Variants of a minibinder against the ribonuclease P protein

The target was the protein component of ribonuclease P from Thermotogae.

Target sequence: MTESFTRRERLRLRRDFLLIFKEGKSLQNEYFVVLFRKNGLDYSRLGIVVKRKFGKATRRNKLKRWVREIFRRNKGVIPKGFDIVVIPRKKLSEEFERVDFWTVREKLLNLLKRIEG

Starting binder sequence: MLTLKQFIIMFQILQDEMFDGDDENEFTEDRIKLIRELYVSGPALELFILIWKEIFEDDYEETLEYVKSQ

This is the structural model for those sequences.
């Protein structure tokens, strides 16, 4: 139950994305940019943007599955009440065939834990 | 220096790149109003430029020149 990732936890509306630019903040490391904005809900919503230059559809979908899994399994340490957009960076695309899931998880969670409002 | 018209075009290009497969594709008056608000905010414009560069990588200068020619 606490590890689910439901439809309403998905950030899907272009208006909500625009609000992140207006009112949001960013964090980044070598693999990810994370955009975030307080949303007024009692739960966080996740958007994932994987640019076409990251790779073919199977590769992009694999990264999306990893990010969703990381979000779903670590809700206890991710601050609630934020709209969050995760954007993988060029370095991750260049190294993706060599990294494992746990390395990606660590890099992403280091940013997600720092979200504050 | 970007004009408001150029900024709207850039934002539309970015949104089309970012929302592959997640289909609220409608360009409404409310979104145009928000885009205008972003244009006049220094921090919002800086964040937009950062994300633009991250998405378009090596192509960002070419895409920017296209926008400026419009």
């Amino acid at each position: 139950m606490t590890e689910s990732f439901t439809r309403r936890e998905r950030l899907r509306l272009r208006r909500d994305f625009l609000l992140i630019f207006k009112e949001g903040k960013s964090l980044q490391n070598e693999y990810f940019v994370v955009l975030f904005r307080k949303n007024g809900l009692d739960y966080s919503r996740l958007g994932i943007v994987v640019k076409r230059k990251f790779g073919k559809a199977t590769r992009r979908n694999k990264l999306k599955r990893w990010v969703r899994e990381i979000f779903r399994r670590n809700k206890g340490v991710i601050p609630k009440g934020f709209d969050i957009v995760v954007i993988p960076r060029k370095k991750l695309s260049e190294e993706f065939e060599r990294v494992d899931f746990w390395t990606v998880r660590e890099k992403l969670l280091n940013l997600l834990k720092r979200i504050e409002g | 220096m970007l004009t408001l018209k150029q900024f709207i075009i850039m934002f539309q290009i970015l949104q089309d790149e970012m929302f592959d497969g997640d289909d609220e594709n409608e360009f409404t008056e409310d979104r145009i109003k928000l885009i205008r608000e972003l244009y006049v905010s220094g921090p919002a414009l800086e964040l937009f430029i950062l994300i633009w560069k991250e998405i378009f990588e090596d192509d960002y200068e070419e895409t920017l020149e296209y926008v400026k020619s419009q």

All structures and binding effects described here were predicted by a model, and none is an experimental result.

Candidate 1 changed the binder from E to W at position 37 and from F to Y at position 48. It was predicted to be neutral relative to the starting design, which remained the template, the best design so far. In helix 2, the tryptophan lay against target L19 and K22 but gave up the glutamate's salt bridge to K22. In helix 3, either ring at position 48 met target F21. Added packing may have offset the lost charge pair.

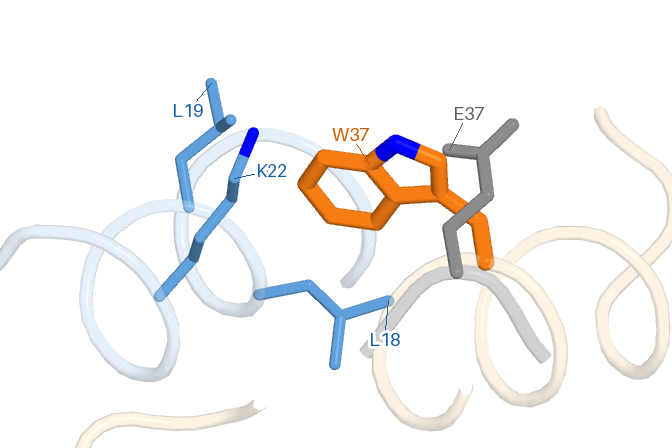
E to W at position 37 near target L18, L19 and K22, with the old binder laid onto the new pose, the old side chain gray, the new one orange and target residues blue. Throughout, dashed lines are the polar contacts of just the one model drawn; a bond that most other predictions lack is treated as absent in the text.

Candidate 2 combined Q to F at position 15 with L to F at position 50, and came out ahead in the prediction. In helix 1, F15 kept the glutamine's contact with target R14 and also reached L18. In helix 3, F50 rested on target Q28 and V33, where the leucine had found no lasting partner. Either ring, or both, may have helped by burying more surface. This became the template.

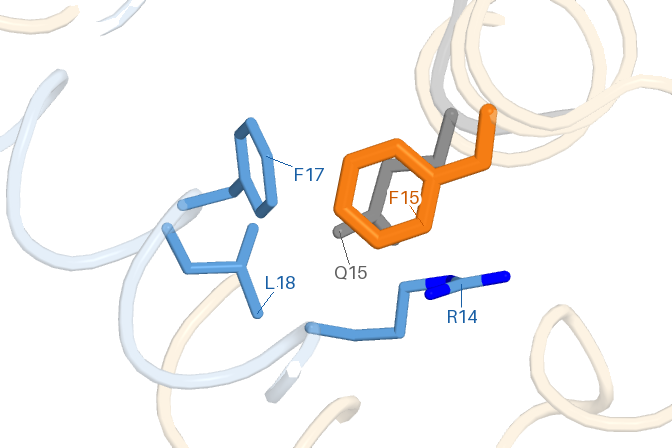
Q to F at position 15, beside target R14, F17 and L18.

Candidate 3, with F to N at position 15 and R to Q at position 31, was expected to reduce affinity. The small, polar asparagine touched target R14 but no longer L18. In helix 2, Q31 kept target L18 and removed a positive charge near R14, but also stopped packing against that arginine. Lost packing probably outweighed any relief of repulsion, and the template stood.

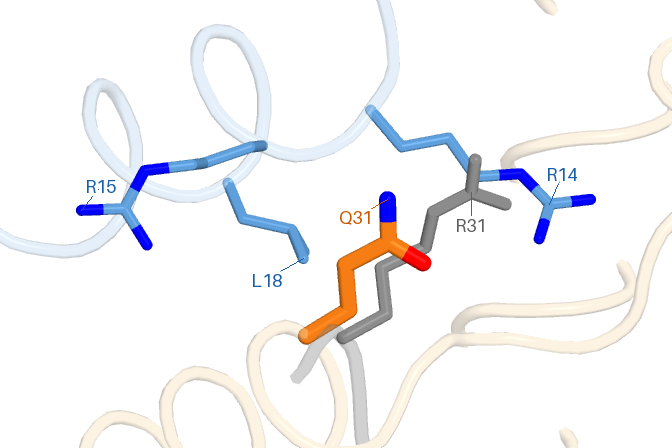
R to Q at position 31, with target R14, R15 and L18.

Candidate 4 carried L to Y at position 34 and F to Q at position 50. It fell far behind in the prediction and was dropped. In the template, binder L34 in helix 2 had touched target L18, and binder F50 had covered target Q28 and V33. The variant could not be placed reliably on the target, so there were no new contacts to interpret.

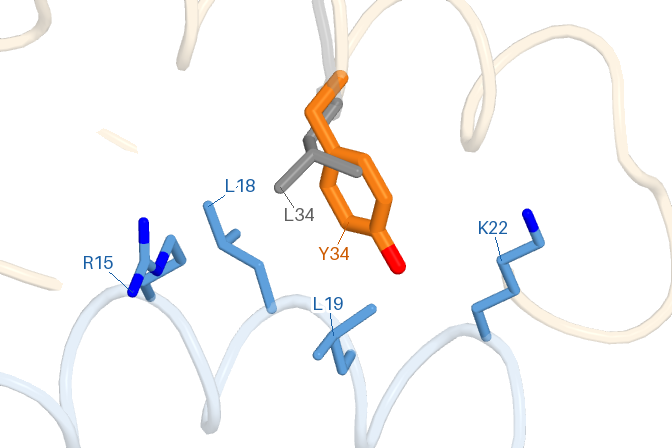
L to Y at position 34, near target R15, L18, L19 and K22.

Candidate 5 paired L to Y at position 34 with D to I at position 59, and was predicted to be strongly deleterious. Again no dependable binding mode emerged, and the template was retained. Isoleucine removed the helix 4 charge that had paired with target K53. The tyrosine shared with candidate 4 may have been too bulky for the leucine's site, although it was never tested alone.

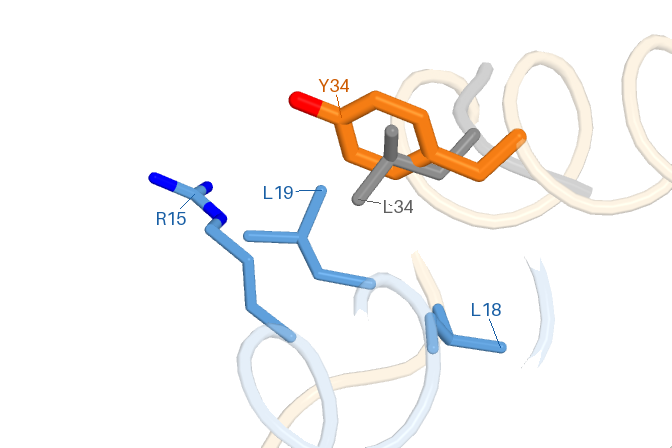
L to Y at position 34, shown with target R15, L18 and L19.

Candidate 6 introduced D to P at position 20 and I to V at position 51, a pair expected to enhance affinity. In the loop after helix 1, proline exchanged a salt bridge to target K64 for a glancing contact with R52. In helix 3, valine held target F21 and L35 but lost I87. These contacts did not explain the gain, though proline may have usefully stiffened the loop. Both mutations were carried forward.

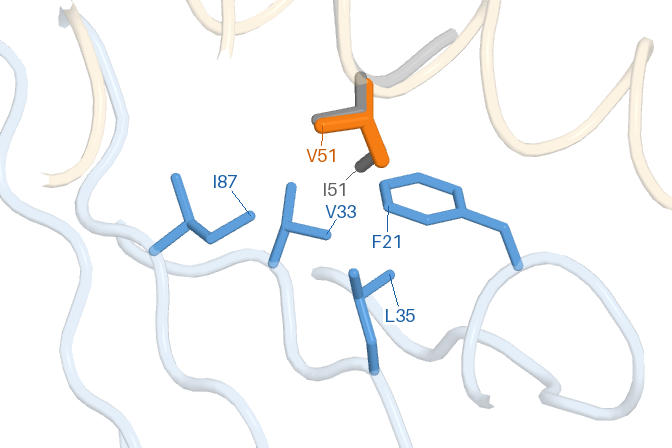
I to V at position 51, facing target F21, V33, L35 and I87.

In candidate 7, F to W at position 19 and D to E at position 22 left predicted affinity about the same. Both loop mutations preserved their chemistry and partners: W19 lay against target R14 and F17 as the phenylalanine had, and E22 maintained the salt bridge to target R14. Neither was adopted.

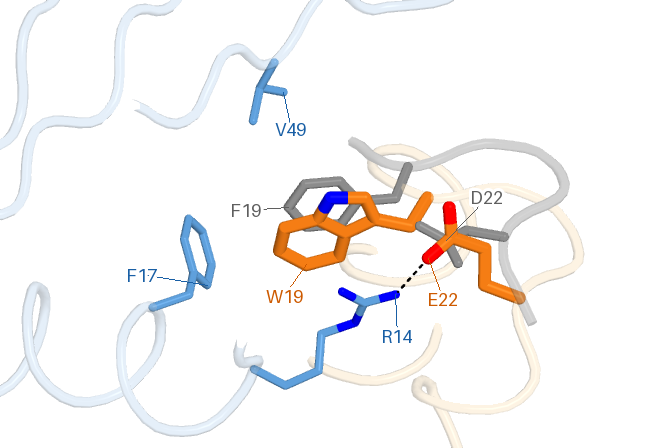
F to W at position 19 and D to E at position 22, with target R14, F17 and V49.

Candidate 8 had L to I at position 47 and E to Q at position 57. A large reduction in affinity was expected, and the template stayed. Either isomer at position 47 in helix 3 touched target F21. In the following loop, Q57 stayed against target K90 but lost the glutamate's packing and salt bridge with K51, and binder E54 lost its backbone hydrogen bond to the same lysine. Disengagement from target K51 was a plausible cause, though isoleucine also suits a helix less well than leucine.

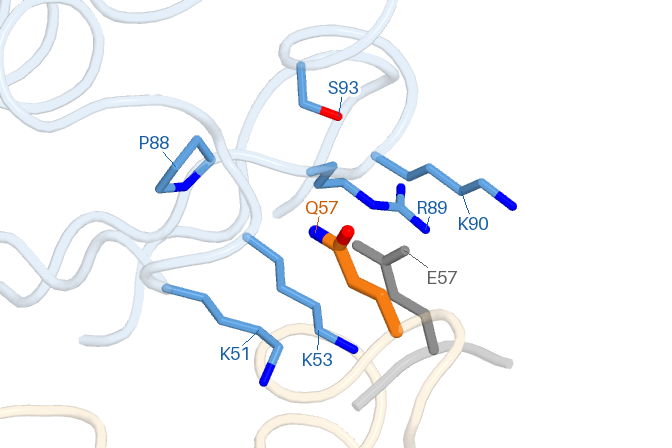
E to Q at position 57, near target K51, K53, R89 and K90.

Candidate 9, with R to E at position 31 and F to I at position 48, was predicted to be beneficial. E31 preserved the arginine's packing against target R14 and L18 and added a salt bridge to R14, while binder D22 lost its own bridge there. I48 still met target F21. Reversing the charge beside R14 offered the likelier explanation, but the mutations were not separated. Both entered the template.

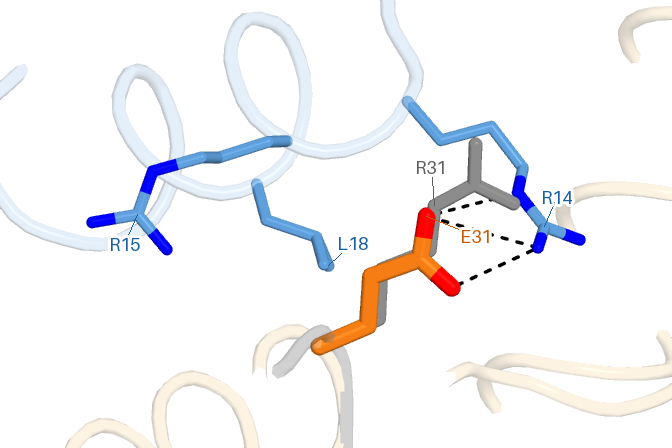
R to E at position 31, beside target R14, R15 and L18.

Candidate 10 joined F to Q at position 15 with L to E at position 34. It came out behind in the prediction and was set aside. Q15 hydrogen-bonded to target R14 but abandoned F17 and L18. E34 formed salt bridges with target R15 and K22 in place of the leucine's packing on R15, L18 and L19. The new polar contacts apparently could not repay the uncovering of this hydrophobic patch.

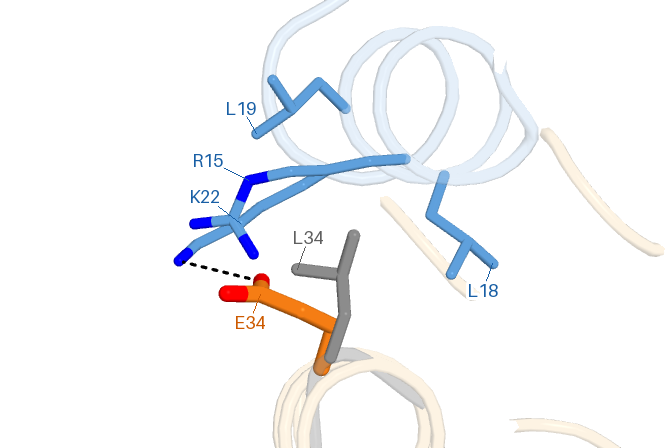
L to E at position 34, with target R15, L18, L19 and K22.

For candidate 11, E to A at position 37 and E to D at position 54 were predicted to be deleterious together. Alanine forfeited the salt bridge to target K22 with nothing in return, unlike the earlier tryptophan. In helix 3, D54 kept the backbone hydrogen bond to target K51 and the salt bridge to R89, but the shorter side chain no longer reached V33. Either loss could have mattered, and the template was unchanged.

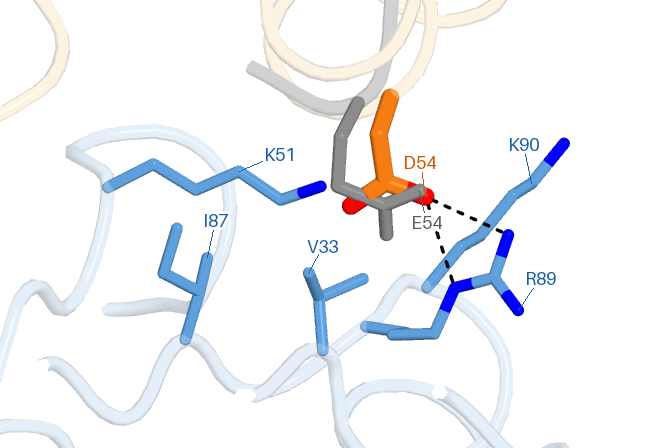
E to D at position 54, among target V33, K51, I87, R89 and K90.

Candidate 12 carried I to M at position 35 and L to Y at position 47, and was expected to reduce affinity. In helix 2, methionine kept the isoleucine's contact with target L18. Y47 retained target F21 and G24, reached K25 and hydrogen-bonded to its backbone. Elsewhere, binder I55 and E57 lost packing with target K51 and K53, respectively, so a larger side chain may have shifted the binder. Neither mutation was kept.

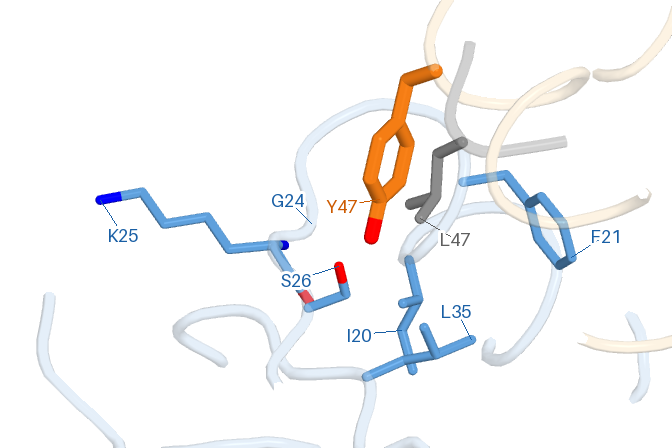
L to Y at position 47, near target F21, G24, K25 and S26.

Candidate 13 changed D to Y at position 23 and S to D at position 41, and came out ahead in the prediction. Neither loop position had previously held a consistent contact. Y23 now lay against target R14 and hydrogen-bonded to the backbone of R12, whereas D41 only grazed target K22. The tyrosine seemed the larger contributor, although an acid near a lysine could also have helped. This became the template.

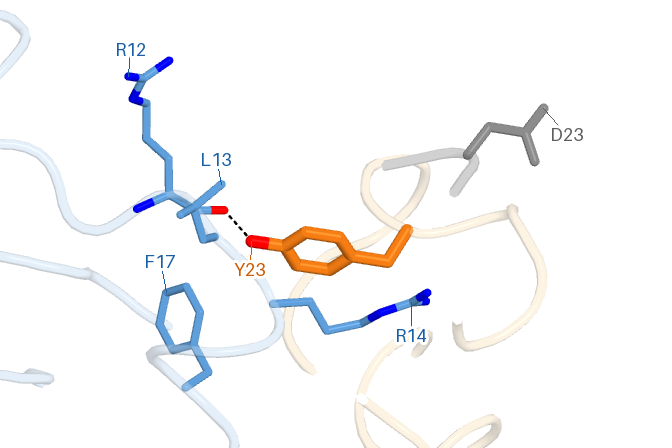
D to Y at position 23 with target R12, L13, R14 and F17, the old binder laid onto the new pose.

Candidate 14, with F to M at position 11 and F to L at position 56, was expected to enhance affinity. In helix 1, F11 had rested on target L18 and F21, while methionine merely brushed L18. Position 56 in helix 3 made only marginal contact with target K53 before and after. These contacts left the gain unexplained, though binder E17 gained packing with target R52 and binder Y23 a backbone hydrogen bond to target R14. Both mutations joined the template.

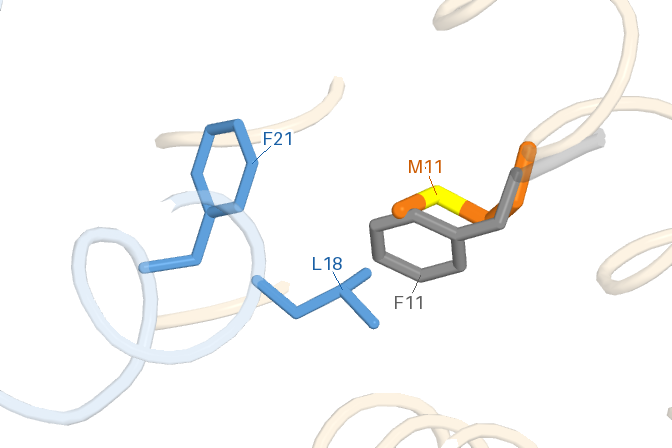
F to M at position 11, beside target L18 and F21.

Candidate 15 combined E to Q at position 17 with F to Y at position 50. It drew level in the prediction, and the template stood. In helix 1, Q17 lost the salt bridge to target R52 but kept the packing and the hydrogen bond between their backbones. Y50 retained target V33 but not Q28. The charge at position 17 therefore appeared dispensable.

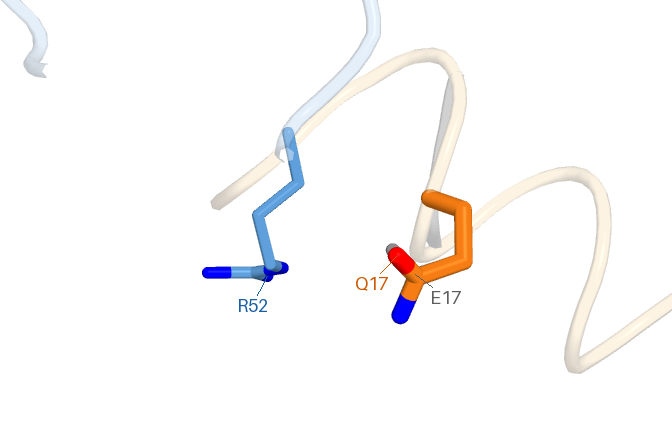
E to Q at position 17, next to target R52.

Candidate 16 had F to I at position 15 and L to R at position 38, and was predicted to be strongly deleterious. I15 touched target R14 but lost F17 and L18. In helix 2, R38 hydrogen-bonded to the backbone of target L18, but gave up the leucine's contact with F21 and brought a positive charge close to K22. Binder E37 also lost its salt bridge to that lysine. Poorer packing and repulsion probably compounded each other, and the candidate was discarded.

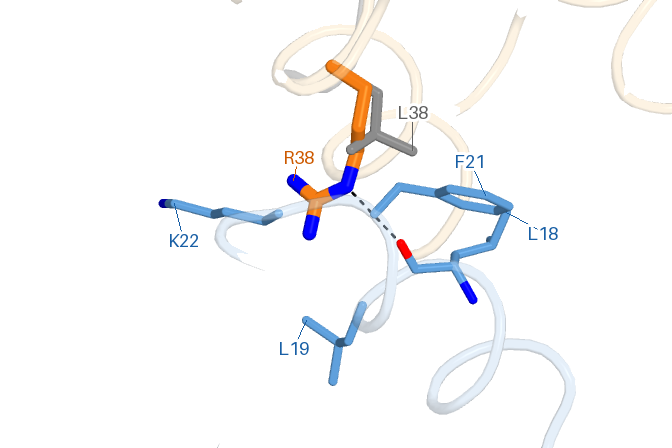
L to R at position 38, facing target L18, L19, F21 and K22.

The best design overall was candidate 14, which came out far ahead of the start in the prediction and had a confidently modelled interface. Besides its own mutations, it carried those of candidates 2, 6, 9 and 13.

Its sequence was: MLTLKQFIIMMQILFDEMFPGDYENEFTEDEIKLIRELYVDGPALELIIFVWKEILEDDYEETLEYVKSQ

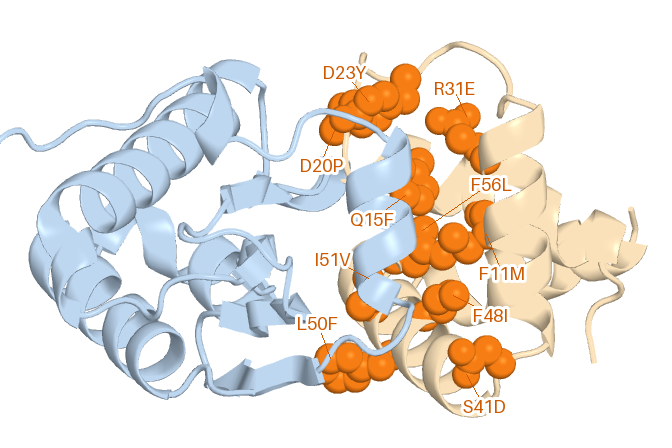
The whole final complex, with the target pale blue, the binder pale orange and side chains that differ from the start as orange spheres.

Against this target, the predictions favored a hydrophobic center bordered by acidic residues. Binder F15, L34, I35 and L38 covered the target helix bearing F17, L18, L19 and F21, with an aromatic ring preferred at position 15 and leucine at 34 and 38. Aliphatic side chains at binder positions 47, 48 and 51 gathered around target F21, and a ring at 50 extended the packing to target V33. In the binder's loop, proline at 20 and tyrosine at 23 accompanied predicted gains.

Around that center, the favored design set acids at binder positions 31, 37, 54, 57, 58 and 59 against target R14, K22, R89, K51, K90 and K53, respectively. The predictions argued against smaller or polar residues at binder position 15, tyrosine or glutamate at 34, positive charge at 31 or 38, replacing the leucine at 47, shortening the glutamate at 54 and neutralizing the one at 57. Because the mutations came in pairs, each single-position preference remained an inference.